The starting design was a nanobody of 119 residues, directed at a PsbP C-terminal domain-containing protein from Candidatus Coatesbacteria.

Target sequence: MRKALLILSALVLAASATTTGGGATGPTFSATIGGVAVDVVLPNEDWSKGTVSLNKFTINGPSSVIITVTPLTSAVGLDTTDMDALCKDKLAEKANAATTGTKVVVDKNSAGVTYALRSYESGGNVYFVGVSGTGTCGVMFYAKVPTAQKTSVQNALKSILGVVALSK

Starting nanobody: QVQLVESGGGLVQAGGSLRLSCAASGSTFRIAFAGWYRQAPGKQRELVATIYSGGGAEYADSVKGRFTISRDNAKNTVYLQMNSLKPEDTAVYYCRHFVDSDGEYRFYWGQGTQVTVSS

The two are predicted to dock like this:
């Protein structure tokens, strides 16, 4: 029962977007940050929408995992090579380290979003940075988690980035 | 506005060296990452080297071991040291900076500098 199946509303059926990487359809929601509407499909019901403010929202996961999502104007209009370069730069900044990390994925999803995801392990933690953009808007996904959560968070981020839609 | 000016190109014999510079001027800003690209006549522009704000660098396979990218943040300048030059390195070289000005990021391109390597 608690499916995330929206009934409907109108078309919100956009909520019928499929998930990837996670298997069955998880909860869906939209949040607007920095004037960017972000349509999210979560991997499954263990994940949920967190807090939302004008310039940030969070996604909550198992074991107190938090993914932070913020606007990122530097992601606008980038091709896959440049998006991956931006991802490397933001990962180095978030990890405060001279690193390019490990590439998880660089691609363009069916909603027309170009994205890159990289990770870096240090000190018993894994830093994840995902960057996503269209020709008009962009966002960054960030998480720092204990290494024990690496696979779960990596799979969740691949699933989320693989179907996220952005509009402005 | 940020302006990028390349210098250091020219004519050199095979086996020689050149050092390209790309100086950025303008309002207060930080170079987040930068790269050198090159375009030979009749070919597509290709990435040669990238340097990131964390200090890491990456190179195209065709130049690894011969070219070194570096940056001097105090001078807002990015360099490409090119050693053991070959005729196939002949191209117009362009720098591109990804510039952060108070959280606003933009790409800027230089106008290009010619490198010609004679046999």
């Amino acid at each position: 029962m608690r499916k995330a199946l929206l009934i409907l509303s109108a078309l919100v059926l956009a909520a019928s977007a499929t998930t990837t990487g996670g298997g069955a359809t998880g909860p869906t929601f939209s949040a607007t940050i920095g004037g960017v509407a972000v349509d999210v499909v979560l991997p499954n019901e263990d994940w949920s929408k967190g807090t939302v403010s004008l310039n940030k929202f969070t996604i909550n996961g198992p074991s107190s995992v938090i993914i932070t999502v913020t606007p990122l104007t530097s992601a606008v209009g980038l091709d896959t090579t440049d998006m991956d370069a931006l991802c490397k730069d933001k990962l180095a900044e978030k990890a405060n380290a001279a690193t390019t990390g490990t590439k998880v994925v660089v691609d363009k999803n069916s909603a027309g979003v170009t994205y890159a995801l990289r990770s870096y392990e240090s000190g018993g933690n894994v830093y994840f940075v995902g960057v996503s953009g269209t020709g008009t808007c962009g966002v960054m996904f960030y998480a720092k988690v204990p290494t024990a959560q690496k696979t779960s968070v990596q799979n969740a981020l691949k699933s989320i980035l693989g179907v996220v839609a952005l509009s402005k | 506005q940020v302006q990028l000016v390349e210098s250091g190109g020219g004519l050199v014999q095979a086996g020689g060296s050149l050092r390209l510079s790309c100086a950025a001027s303008g309002s207060t800003f930080r170079i987040a990452f930068a790269g050198w690209y090159r375009q030979a006549p009749g070919k597509q522009r290709e990435l040669v080297a990238t340097i990131y704000s964390g200090g890491g660098a990456e190179y195209a396979d065709s130049v690894k071991g011969r070219f070194t990218i570096s940056r001097d943040n105090a001078k807002n300048t990015v360099y490409l040291q090119m050693n053991s030059l070959k005729p196939e390195d002949t191209a117009v070289y362009y720098c591109r900076h990804f510039v952060d000005s108070d959280g606003e990021y933009r790409f800027y391109w230089g106008q290009g500098t010619q490198v010609t390597v004679s046999s």

The binder sat mainly against a helical stretch of the target. Its Phe33 (CDR1), Tyr52 and Ser53 (CDR2) gathered around target Ala85 to Asp89, while Phe98, Tyr105 and Phe107 (CDR3) covered target Ser74, Leu78, Asp82 and Leu86. Salt bridges joined binder Glu58 to target Lys88 and binder Arg96 to target Asp82. Numbering is sequential along each chain and follows no antibody scheme.

Every structure and binding outcome described here was computed, not measured.

## Position 105

The first variant changed tyrosine 105 to aspartate. The tyrosine had rested on target Ser74 and hydrogen-bonded to target Lys90. There was reason to expect much stronger binding, and this became the working design.

Asp105 made no lasting contact itself, but binder Arg30 now paired with target Asp89, binder Phe98 reached target Leu78, and binder Asp100 hydrogen-bonded to target Ser74. Removing the ring may have let the loops settle differently.

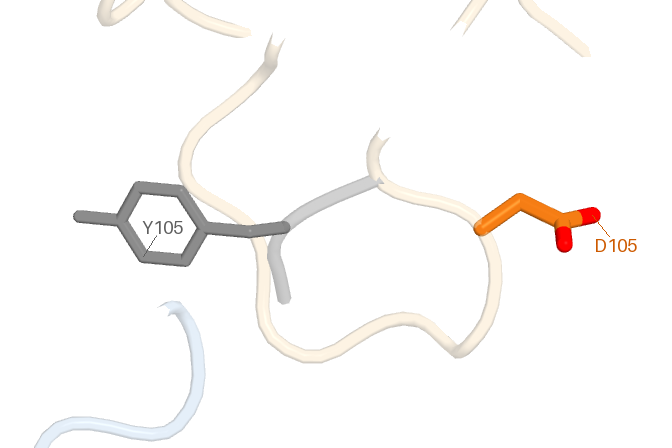
Tyrosine 105 to aspartate is shown with the old binder overlaid on the new pose, old side chain gray and new orange, and no target residue (blue in other close-ups) near enough to draw. Dashes in these pictures mark polar contacts in a single prediction; the text counts only contacts that most of the models share.

## Position 56

Glycine 56 to alanine altered a CDR2 residue without persistent target contacts. This variant was predicted to be a stronger hit than the working design and replaced it.

The new methyl group lay against target Thr99, probably adding a little buried surface.

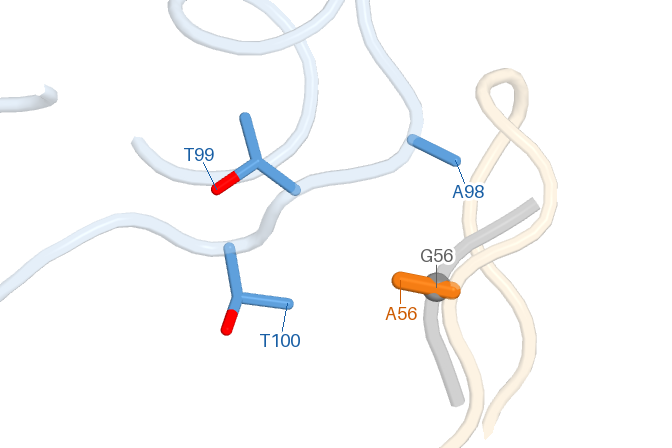
Glycine 56 to alanine is shown beside target Ala98, Thr99 and Thr100.

## Position 107

Phenylalanine 107 to proline replaced a ring lying against target Leu78 and Asp82. The replacement was expected to make binding much weaker and was dropped.

No reliable binding arrangement emerged. Proline probably could not cover the leucine and may also have distorted the backbone.

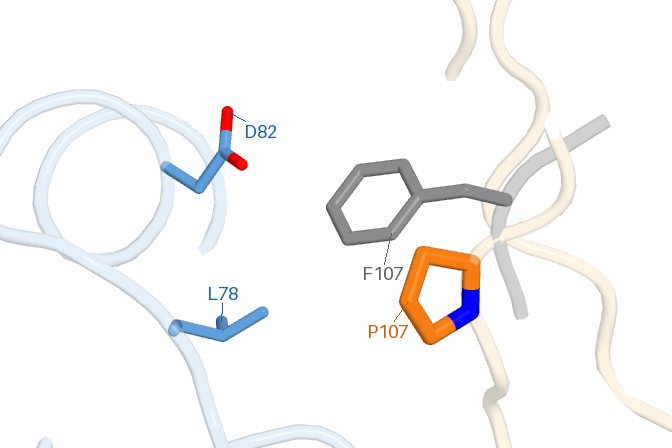
Phenylalanine 107 to proline is shown with target Leu78 and Asp82.

## Positions 30 and 33

Arginine 30 to tyrosine accompanied phenylalanine 33 to isoleucine. The arginine had paired with target Asp89, close to target Lys90, and the phenylalanine had covered target Ala85 and Leu86. Predicted binding fell sharply, and neither replacement was kept.

The binder's placement became uncertain. Loss of the charge pair, the ring or both could have been responsible.

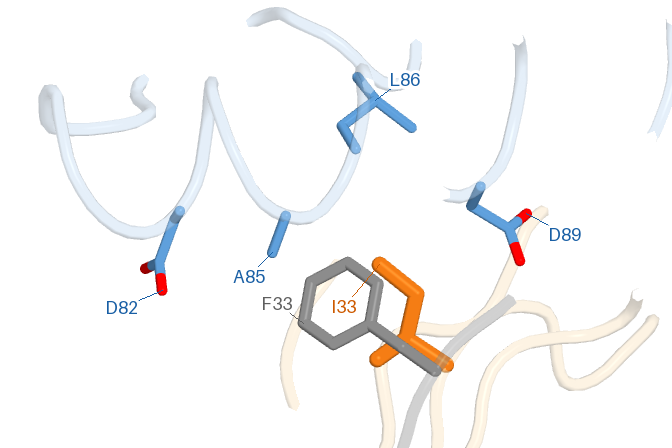
Phenylalanine 33 to isoleucine is shown with target Asp82, Ala85, Leu86 and Asp89.

## Positions 58 and 96

Glutamate 58 to leucine and arginine 96 to histidine replaced the salt-bridge partners of target Lys88 and Asp82, respectively. There was reason to expect far weaker binding, so the working design stood.

The model found no dependable fit. Leucine is uncharged and histidine mostly so, making lost charge pairing a likely cause, though the two effects were not separated.

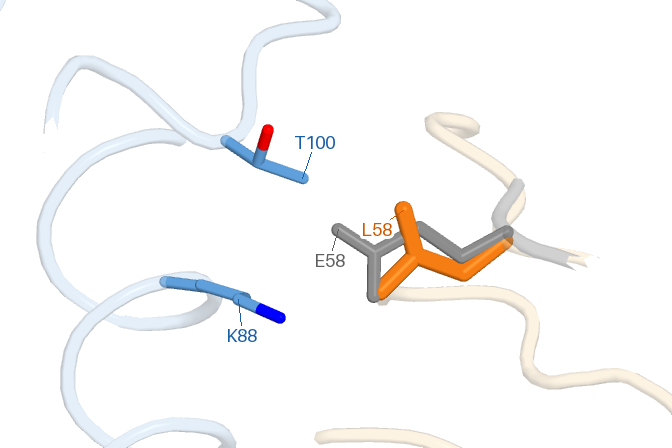
Glutamate 58 to leucine is overlaid on the earlier pose, near target Lys88 and Thr100.

## Positions 106 and 107

Arginine 106 to tyrosine came with phenylalanine 107 to alanine. The arginine had hydrogen-bonded to the backbone of target Thr73, Ser74 and Val76, and the phenylalanine had met target Leu78 and Asp82. The variant was a much weaker predicted hit and was discarded.

It had no well-defined position on the target. Tyrosine lacks arginine's array of hydrogen-bond donors and alanine has little reach, so either could have contributed.

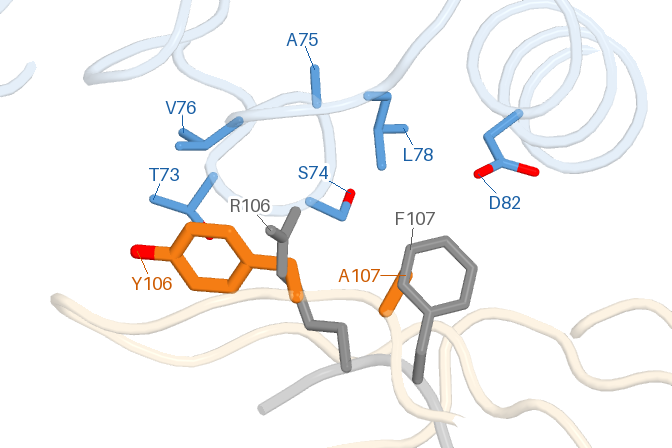
Arginine 106 to tyrosine and phenylalanine 107 to alanine are shown with target Thr73 to Val76, Leu78 and Asp82.

## Positions 33 and 52

Phenylalanine 33 to leucine and tyrosine 52 to lysine replaced rings that both touched target Ala85. The phenylalanine also met target Leu86, while the tyrosine contacted target Thr100 and hydrogen-bonded to target Lys88. Together they were expected to weaken binding greatly, and were rejected.

No trustworthy complex resulted. Besides the lost aromatic surface, a positive charge near target Lys88 may have been unfavorable.

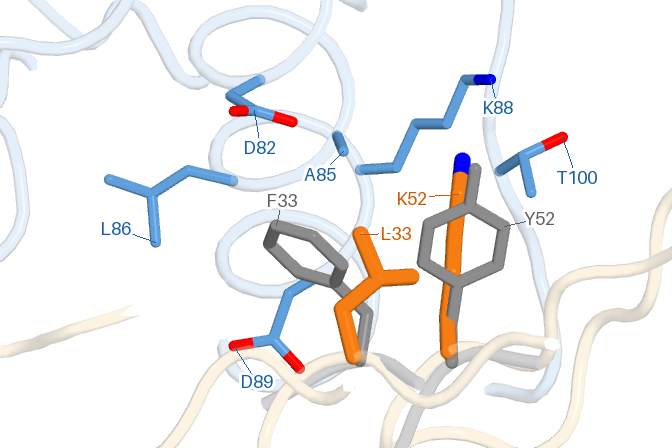
Phenylalanine 33 to leucine and tyrosine 52 to lysine are overlaid on the earlier pose, with target Ala85, Leu86, Lys88 and Thr100.

## Position 52

Tyrosine 52 to arginine, made alone, replaced the ring against target Ala85, Lys88 and Thr100. Modelled binding dropped steeply, leaving the working design unchanged.

The docking was unresolved. Arginine is large but flexible and positive, probably a poor substitute for a ring beside a lysine.

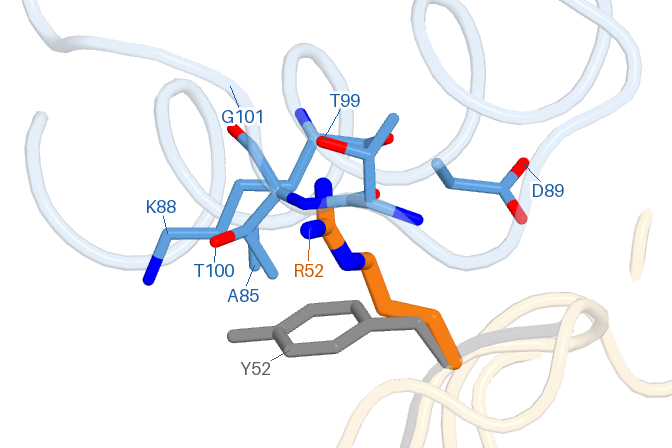
Tyrosine 52 to arginine is overlaid on the earlier pose, with target Ala85, Lys88, Asp89 and Thr100.

## Positions 32 and 58

Alanine 32 to tryptophan was combined with glutamate 58 to aspartate. The alanine had only grazed target Asp89, and the glutamate had paired with target Lys88. There was reason to expect weaker binding, and the pair was set aside.

Trp32 lay across target Asp89, Lys90 and Glu93, and Asp58 kept the salt bridge. Binder Arg30 switched from target Asp89 to Glu93. The bulky ring may have crowded a charged surface, or the shorter acid may have strained the fit.

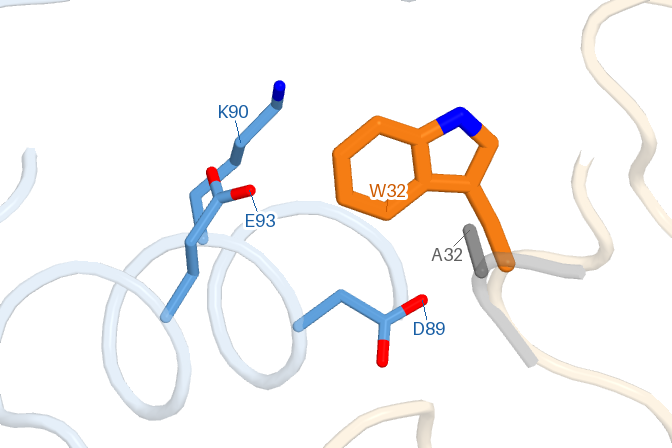
Alanine 32 to tryptophan is shown with target Asp89, Lys90 and Glu93.

## Position 52 again

Tyrosine 52 to valine put a small branched residue in place of the ring contacting target Ala85, Lys88 and Thr100. This was a far weaker predicted hit than the working design, which was retained.

The binder could not be placed with confidence. Because valine is neutral, unwanted charge could not explain every loss here, and the missing ring seemed the common cause.

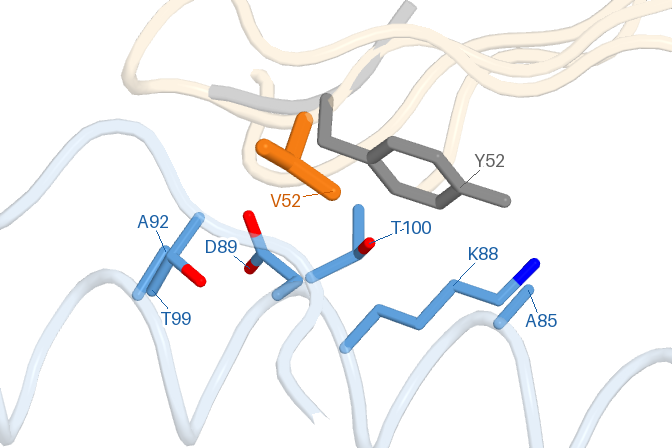
Tyrosine 52 to valine is shown with target Ala85, Lys88, Asp89 and Thr100.

## Position 33

Phenylalanine 33 to leucine was now tested alone, at the contact with target Ala85 and Leu86. It was expected to make binding much weaker and was not adopted.

Leu33 touched target Ala85 and Asp89 but missed Leu86. Binder Tyr52 lost its hydrogen bond to target Lys88, and binder Phe98 left target Leu78. Hydrophobicity alone appeared insufficient without the ring's reach and shape.

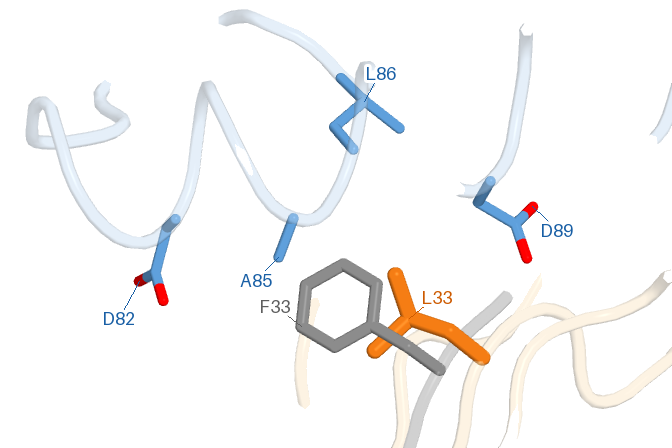
Phenylalanine 33 to leucine is shown with target Asp82, Ala85, Leu86 and Asp89.

## Positions 53 and 55

Serine 53 to tyrosine accompanied glycine 55 to aspartate. The serine had hydrogen-bonded to target Asp89, whereas the glycine had no regular partner. Predicted binding rose, and both replacements entered the working design.

Tyr53 made a backbone hydrogen bond with target Asp89, lay along target Ala92 and Glu93, and hydrogen-bonded to target Asn96. Binder Tyr52 gained contact with target Asp89 but lost its hydrogen bond to Lys88. Asp55 engaged nothing consistently. Wider coverage of the helix was a plausible cause, although neither replacement was tested alone.

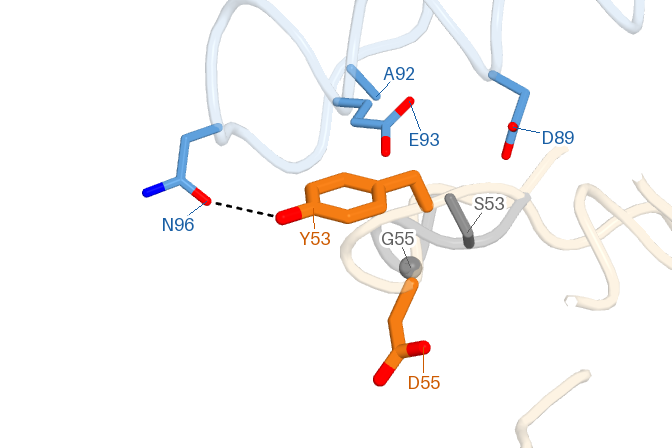
Serine 53 to tyrosine and glycine 55 to aspartate are shown with target Asp89, Ala92, Glu93 and Asn96.

## Position 52 beside Tyr53

Tyrosine 52 to glycine removed the side chain touching target Ala85, Lys88, Asp89 and Thr100. There was reason to expect much weaker binding, and the tyrosine stayed.

No credible pose was obtained, suggesting that the neighboring Tyr53 could not compensate for the missing ring.

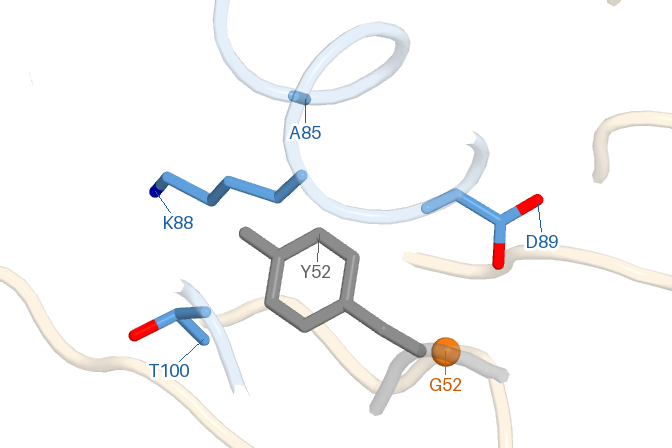
Tyrosine 52 to glycine is shown with target Ala85, Lys88, Asp89 and Thr100.

## Position 32

Alanine 32 to glutamate altered a residue in marginal contact with target Asp89. The variant was a stronger predicted hit and became the working design.

Glu32 sat near the similarly negative target Asp89, which did not explain the gain. Elsewhere, binder Asp105 took over from Asp100 in hydrogen-bonding to target Ser74, and binder Phe98 left target Leu86. The benefit may have been indirect.

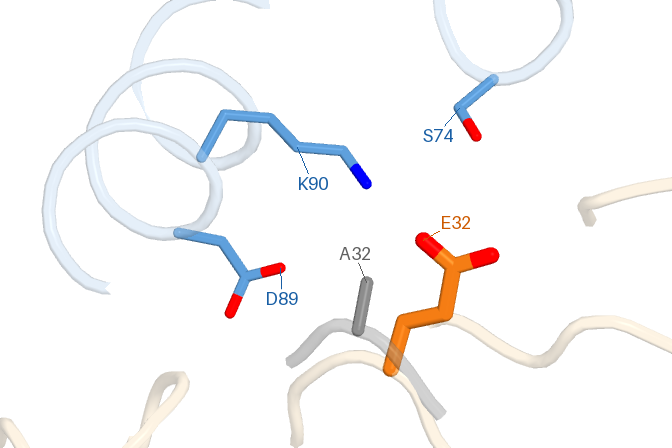
Alanine 32 to glutamate is shown with target Ser74, Asp89 and Lys90.

## Positions 96 and 98

Arginine 96 to lysine and phenylalanine 98 to threonine replaced the salt-bridge partner of target Asp82 and a ring resting on target Ser74. The pair was expected to weaken binding greatly and was dropped.

The complex was poorly determined despite the conserved charge. Lysine's shorter reach or the loss of the ring could have accounted for this.

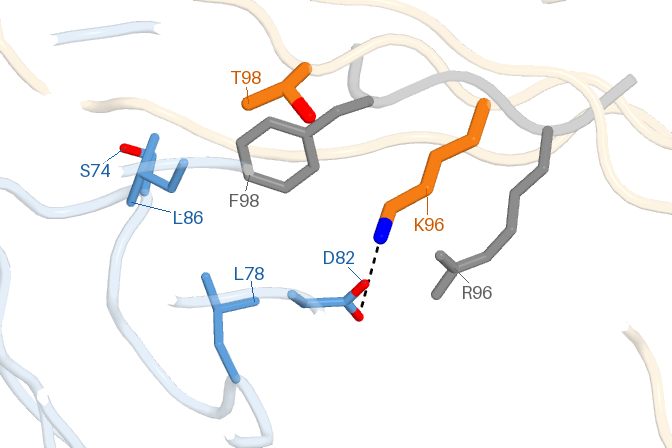
Arginine 96 to lysine and phenylalanine 98 to threonine are shown with target Ser74, Leu78, Asp82 and Leu86.

## Position 96

Arginine 96 to tyrosine changed only the partner of target Asp82. Computed binding went down sharply, so the arginine was retained.

Again no convincing arrangement appeared. Tyrosine cannot form a salt bridge, supporting the inference that this charge pair anchored the binder.

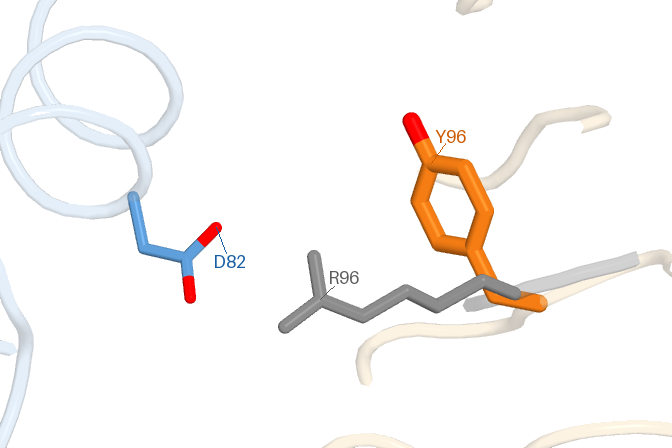
Arginine 96 to tyrosine is overlaid on the earlier pose, beside target Asp82.

## Position 105 again

Aspartate 105 to threonine replaced a residue now hydrogen-bonded to the side chain and backbone of target Ser74. There was reason to expect far weaker binding, and the aspartate was kept.

Thr105 held no lasting contact, and new bonds from binder Glu32 to target Ser74 and Lys90 did not make up the loss. Since aspartate had also helped before touching the target, its charge or its influence on the loop may have mattered beyond those hydrogen bonds.

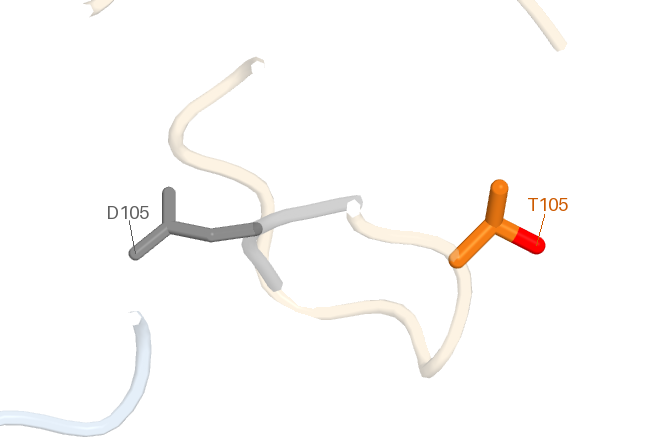
Aspartate 105 to threonine is shown with the old binder overlaid on the new pose and no target residue near enough to draw.

## The resulting design

The best design carried Glu32, Tyr53, Asp55, Ala56 and Asp105. It had a confidently modelled interface and was predicted to bind far better than the start.

Final nanobody: QVQLVESGGGLVQAGGSLRLSCAASGSTFRIEFAGWYRQAPGKQRELVATIYYGDAAEYADSVKGRFTISRDNAKNTVYLQMNSLKPEDTAVYYCRHFVDSDGEDRFYWGQGTQVTVSS

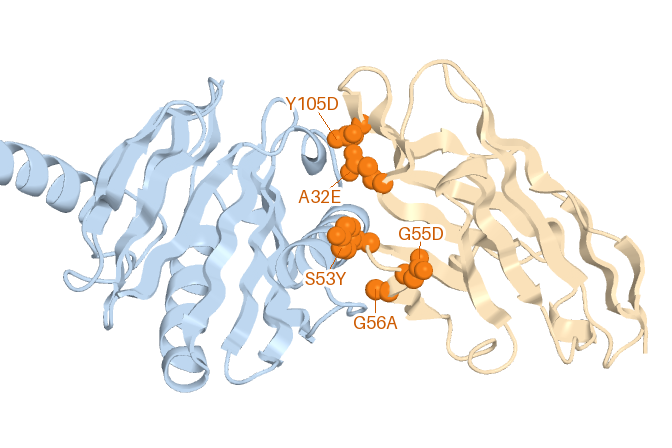
The whole final complex is shown with the target pale blue, the binder pale orange and the changed side chains as orange spheres.

The predictions favored aromatic rings at binder positions 33 and 52 over target Ala85 to Asp89, and at 107 against target Leu78, together with Arg96 opposite target Asp82. Glu58 paired with target Lys88 and Phe98 against target Ser74 also carried the interface, although they were only replaced in combinations. At the edges, the models preferred aspartate at 105 near target Ser74, alanine at 56 against target Thr99, and tyrosine at 53 (introduced with Asp55) along target Ala92 and Glu93. They also favored glutamate at 32, for unclear reasons.

The predictions argued against shrinking the central rings, placing a positive charge at 52, removing the charge at 96, or using tyrosine or threonine at 105. Even conservative replacements and added contacts could accompany weaker predicted binding, whereas the gains came from changes around an intact core of rings and salt bridges.